# Antibody Fv substitutions against a MoaD/ThiS family protein

The target is a MoaD/ThiS family protein from a Candidatus Bathyarchaeota archaeon. Its site is formed mainly by helices and loops and mixes hydrophobic with charged residues.

Target sequence: MVTVYVEFRGEAKRRLGIDKLTVELPENASFIELLEELERKFGWSFKDEFVDESTGSLNSKVVVLVNKTPLRRDFRLLKLKNGDTVVLFPHTVCGG

Starting Fv: VH: EVQLVESGGGLVQPGGSLRLSCAASGFTFSDYAMTWVRQAPGKGLEWVSVIYIIGVTAYADSVKGRFTISRHNSKNTLFLQMNSLRAEDTAVYYCARSYYRRGMDVWGQGTTVTVSS VL: DIQMTQSPSSLSASVGDRVTITCRASQSSSSGANWYQQKPGKAPKLLIFATKKLETGAPSRFSGSGSGTDFTLTISSLQPEDFATYYCQQRSFLTAGTFGQGTKLEIK

Co-folded model of the target and the binder:
């Protein structure tokens, strides 16, 4: 098992009142497996937010940092390690 | 089979308190986020509060600081503690469940709260 | 907070008509929009989720579309049981869900 720290930023942090969530994952867990665990914890579609279903790539309107480094477009090869910090910036587009 | 039943509504004076309950059956309650939605007489739907599976909560600005959502997973029960009630809180209160990709797919019948002198 | 504005607020139509209801969000969201039907004295019922996905058991004459801030519910051929009030909802990431003010669909 590995322990990963997930941080929420901006409006999500303000409304939910949580800075950081500790998530336990199997060794060699992928970013997708992290999103699936978050879905189980919240009952919310994290994959729909962060993964473009049509291409299977990271949604171009979001930012994900793993240990302060932007997640690359080949994120499916990423293996999360014990102590990794993942920062999630969901997209928001201002409408008029 | 899948059912939500609200209770605890009634008449209360401004400034008073009331506790609503929602009994769930026919599904694994602990697997769902749970929500309160209200509807004032002759008006539209207004989201009130949500409690996620992990127990994280969020509130509409109109009720934040006055209402508290909670759940007892072992009793399949959702609650809404309403304090410092105001006339504008008068509504039918619905509980509803939601699941990650879906909206609120199951609703209760509602319980009526009337806040009046 | 996201505000959802529905148009029209009410309309009259005849059985067999094609009906279109629109909903505009004040901010874009990746979660899309949901649509609910409510008959007098009843709880709302989910029709459409994730902008265009039909809820199990909902009639195929209902369809949804849209993206960004603009969403549409269409009833291809109105039936007597479709006279109701319709609400859109846009959910934001892990925050408030917001409903439109409703569209009352009445028999002409």

All structures and outcomes below are model predictions, and none has been tested by experiment. Binder residues are marked HC (heavy chain) or LC (light chain), and unmarked residues belong to the target. Numbering runs sequentially along each chain, not by an antibody scheme. Each variant is made from and compared with the incumbent, the best design so far.

## 1. HC 53 and LC 93

The substitutions are I to V at HC position 53, which touches K41, F42 and G43, and F to P at LC position 93, whose neighbours include F8, W44, F46 and F50. Predicted binding is greatly reduced. No reliable pose emerges, so contacts cannot explain the loss, though proline may distort CDR-L3.

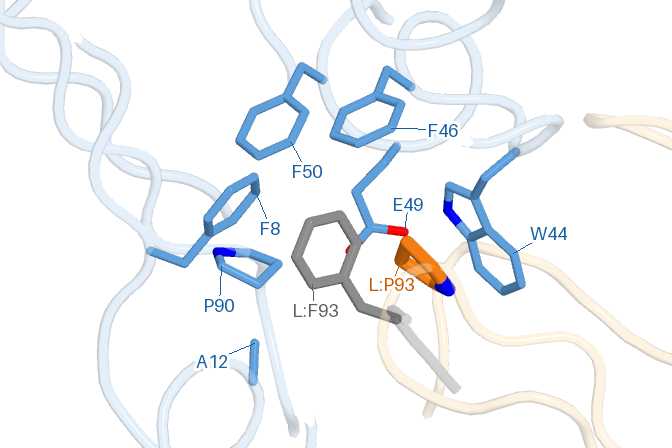
LC F to P at position 93, overlaid on the earlier pose near W44, F46 and F50, with the old side chain gray, the new orange and target residues blue. These views use one predicted model apiece and draw its polar contacts as dashes; the text follows the consensus of the predictions, so the two can differ.

## 2. HC 100 and LC 94

This variant makes Y to K at HC position 100 and L to F at LC position 94. The tyrosine lies against E39 and G43 to S45, and the leucine against F8, L16, F42, W44 and F46. Predicted binding is improved, and both are carried forward. The lysine forms a salt bridge with E39, while the phenylalanine meets E11, A12 and R15. Either charge pairing or repacking could be responsible.

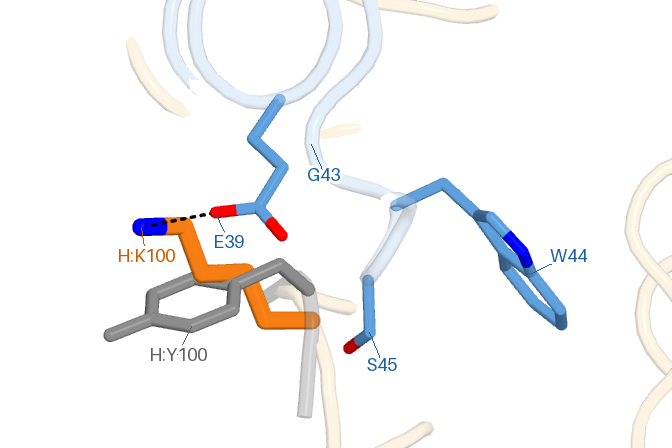
HC Y to K at position 100, with E39, G43, W44 and S45.

## 3. HC 52

The single substitution is Y to F at HC position 52, where tyrosine rests on F42. With predicted binding improved, this becomes the incumbent. The new ring contacts L16, F42 and W44, and HC I53 gains a backbone hydrogen bond to F42. Losing the hydroxyl probably lets the ring settle into this hydrophobic patch.

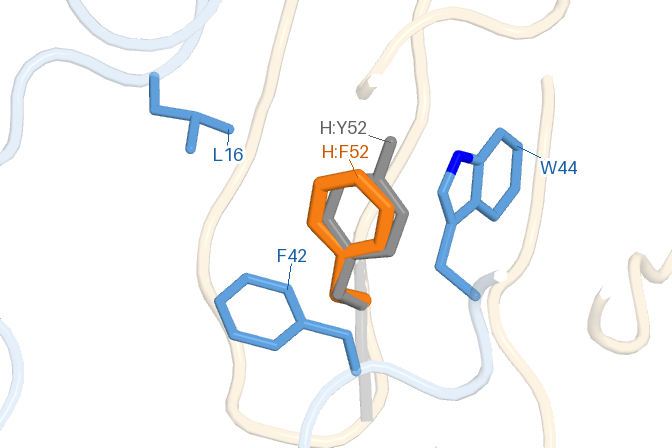
HC Y to F at position 52, with L16, F42 and W44.

## 4. HC 52, 53 and 101 and LC 95

HC takes F to L at position 52, I to G at 53 and R to K at 101, and LC takes T to I at 95. The first two original residues both touch F42, the arginine pairs with D48, and the threonine contacts R15. Predicted binding is sharply reduced. The model cannot place this variant confidently, leaving the cause unresolved.

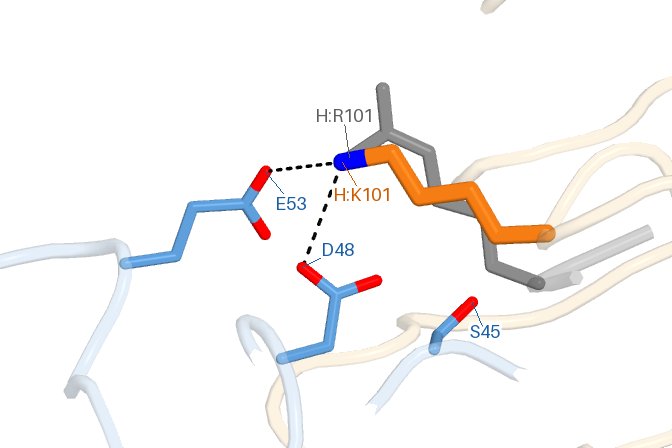
HC R to K at position 101, with S45, D48 and E53.

## 5. LC 94 and 96

LC takes F to D at position 94 and A to P at 96. The phenylalanine by now contacts F8, A12, L16 and F46, while the alanine grazes W44. The incumbent stays, as predicted binding is greatly reduced. Aspartate pairs with R15 and proline meets W44. A salt bridge may be poor compensation for aromatic packing, although proline could also contribute.

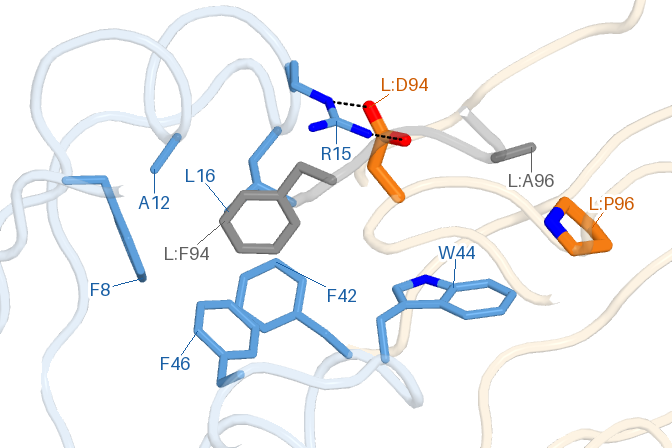
LC F to D at position 94 and A to P at 96, with R15, L16 and W44.

## 6. LC 93 and 96

Here LC takes F to I at position 93 and A to L at 96. The ring contacts A12, F46, E49, F50 and P90, and the alanine only brushes W44. Predicted binding is improved, and the pair is kept. Isoleucine sits against L16, F42, W44 and F46, leucine reaches R15, and LC F94 gains F50. The loop plausibly fits the hydrophobic surface better, but neither substitution is isolated.

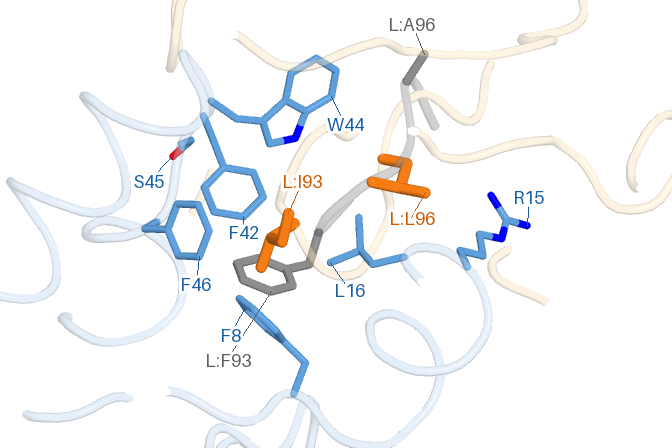
LC F to I at position 93 and A to L at 96, with R15, L16, F42, W44 and F46.

## 7. HC 52 and 53

HC takes F to Y at position 52, which touches L16, F42 and W44, and I to V at 53, which touches F42 and G43. Predicted binding is reduced. Tyrosine keeps the same partners, and valine trades G43 for K41. A polar hydroxyl among hydrophobic residues is the likelier cost, consistent with variant 3.

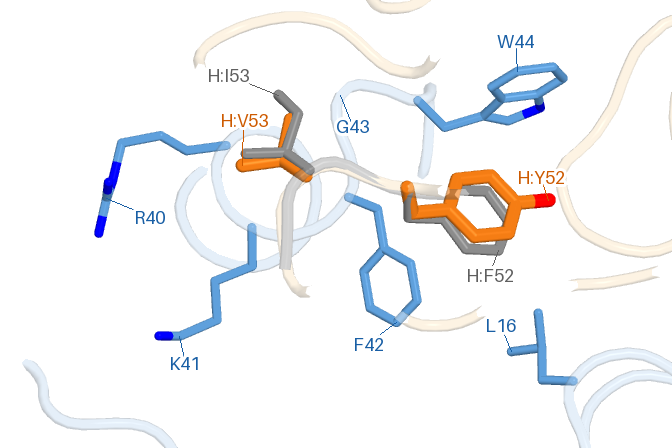
HC F to Y at position 52 and I to V at 53, with L16, K41, F42 and W44.

## 8. HC 53, 58 and 98 and LC 95

HC takes I to V at position 53, A to S at 58 and S to Q at 98, and LC takes T to S at 95. Beforehand, HC I53 contacts F42 and G43, HC A58 skims R15 and L16, HC S98 touches W44, and LC T95 has no consistent partner. Predicted binding is improved, so all four enter the incumbent.

HC V53 retains the backbone bond to F42, HC S58 hydrogen-bonds to the R15 backbone, HC Q98 lies against W44, and LC S95 brushes V93. HC T35 also gains W44. The added bonding and packing may both help, though no single substitution can be credited.

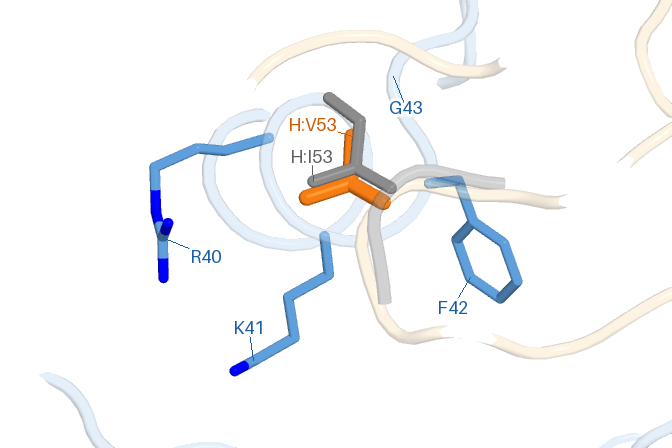
HC I to V at position 53, with K41, F42 and G43.

## 9. LC 31 and 94

LC takes S to T at position 31 and F to Y at 94. The serine hydrogen-bonds to E49, and the ring contacts A12, L16, F46, E49, F50 and P90. Predicted binding is strongly reduced. Threonine loses that hydrogen bond, and tyrosine bonds to the backbone of P90 and H91. Its hydroxyl may draw the ring away from the hydrophobic patch, although either loss could matter.

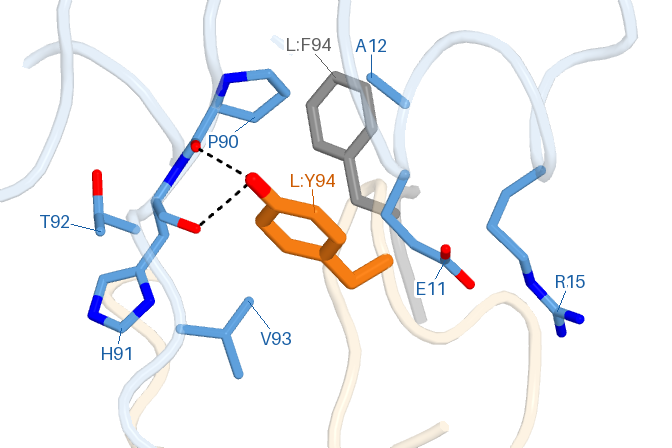
LC F to Y at position 94, with E11, R15, P90 and H91.

## 10. LC 93 and 94

The LC substitutions are I to L at position 93 and F to W at 94, where both original residues touch L16 and F46. Predicted binding is reduced. Leucine gives up F42, tryptophan gives up L16 and F46, and both hydrogen-bond to E49. This suggests that shape matters here as well as hydrophobicity.

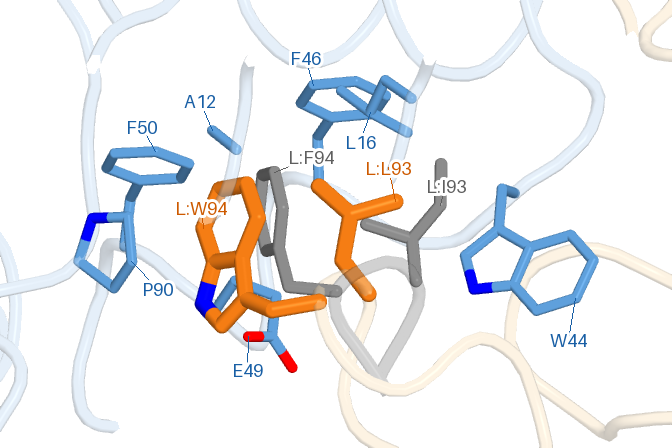
LC I to L at position 93 and F to W at 94, with L16, F46 and E49.

## 11. HC 58

The substitution is S to H at HC position 58, where serine bonds to the R15 backbone. On its own, it leaves predicted binding greatly reduced. Histidine bonds to the R14 backbone instead, the pose shifts, and HC T35 and HC V50 lose W44. The ring is probably too bulky for the original arrangement.

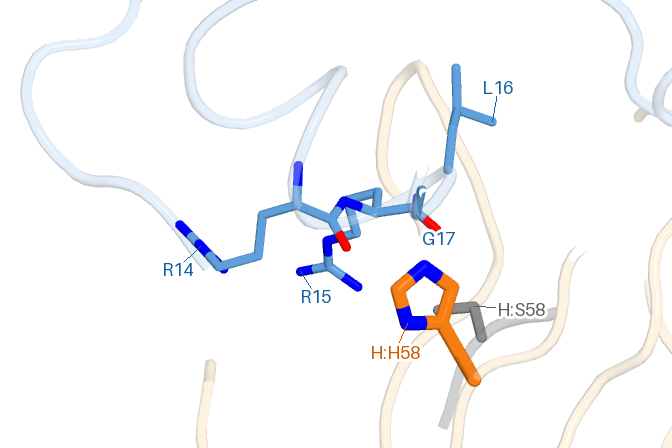
HC S to H at position 58, with R14, R15 and L16.

## 12. HC 98

This variant makes Q to R at HC position 98, which rests on W44. Predicted binding is essentially unchanged, and glutamine is retained. Arginine also contacts W44 but finds no salt bridge, so its charge appears to add little.

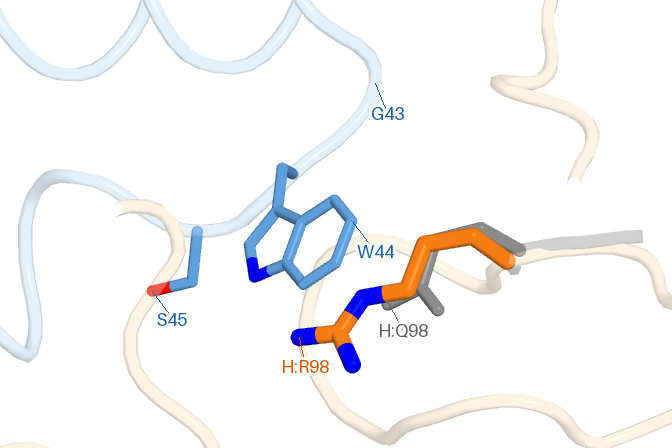
HC Q to R at position 98, with G43, W44 and S45.

## 13. HC 52 and 98

HC takes F to Q at position 52 and Q to E at 98. Both original residues contact W44, and the ring also meets L16 and F42. Predicted binding is sharply reduced. In a shifted pose, HC Q52 bonds to the L16 backbone and loses W44, while HC E98 pairs with R15. The new polar contacts seemingly fail to replace the lost packing, though the two effects cannot be separated.

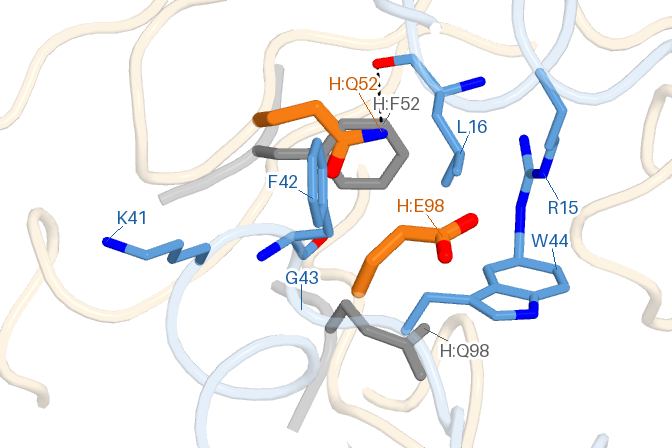
HC F to Q at position 52 and Q to E at 98, with R15, L16, F42 and W44.

## 14. HC 56 and LC 93

The substitutions are V to F at HC position 56, beside G17 and I18, and I to Q at LC position 93, among L16, F42, W44 and F46. Predicted binding is greatly reduced. Phenylalanine reaches F42, while glutamine bonds to the S45 backbone and leaves L16, F42 and F46. Polarity at LC 93 is a plausible cause, but added bulk at HC 56 may share the blame.

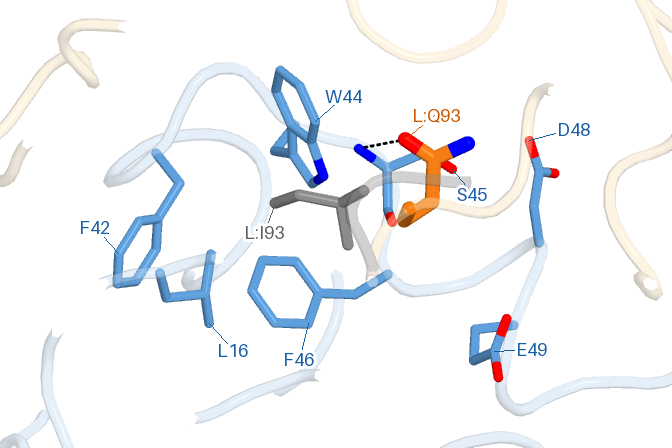
LC I to Q at position 93, with L16, F42, W44, S45 and F46.

## 15. HC 53 and 98 and LC 31 and 91

HC takes V to A at position 53 and Q to K at 98, and LC takes S to K at 31 and R to Q at 91. The original side chains engage F42, W44, E49 and D48, respectively. Predicted binding is much reduced. Without a dependable pose, contacts offer no explanation.

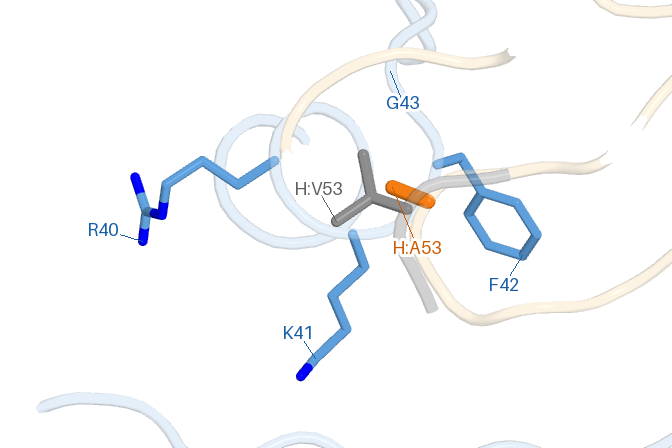
HC V to A at position 53, with K41, F42 and G43.

## Final design and target preferences

The best design is variant 8, which also inherits the substitutions of variants 2, 3 and 6. Its modelled interface is confident, and predicted binding is greatly improved over the start.

Final Fv: VH: EVQLVESGGGLVQPGGSLRLSCAASGFTFSDYAMTWVRQAPGKGLEWVSVIFVIGVTSYADSVKGRFTISRHNSKNTLFLQMNSLRAEDTAVYYCARQYKRRGMDVWGQGTTVTVSS VL: DIQMTQSPSSLSASVGDRVTITCRASQSSSSGANWYQQKPGKAPKLLIFATKKLETGAPSRFSGSGSGTDFTLTISSLQPEDFATYYCQQRSIFSLGTFGQGTKLEIK

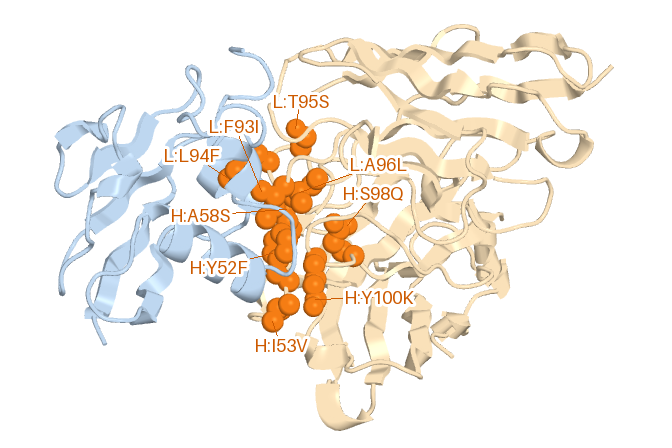
The final complex, with the target pale blue, the binder pale orange and side chains that differ from the start as orange spheres.

The predictions favor closely fitted hydrophobic residues over L16, F42, W44 and F46: phenylalanine at HC 52, isoleucine at LC 93 and phenylalanine at LC 94. Beside them, HC V53 and HC I54 make backbone hydrogen bonds to F42 and K41. HC 58 suits a small residue such as serine, while HC 98 accepts glutamine or arginine against W44. At the acidic residues, HC R101 pairs with E39 and D48, LC R91 pairs with D48, and LC S31 bonds to E49.

The predictions disfavor a hydroxyl on the HC 52 ring and histidine at HC 58. Combined substitutions also argue against polar side chains at HC 52, LC 93 and LC 94, and against proline in CDR-L3. A new hydrogen bond or salt bridge is not expected to help if it costs packing on the hydrophobic patch.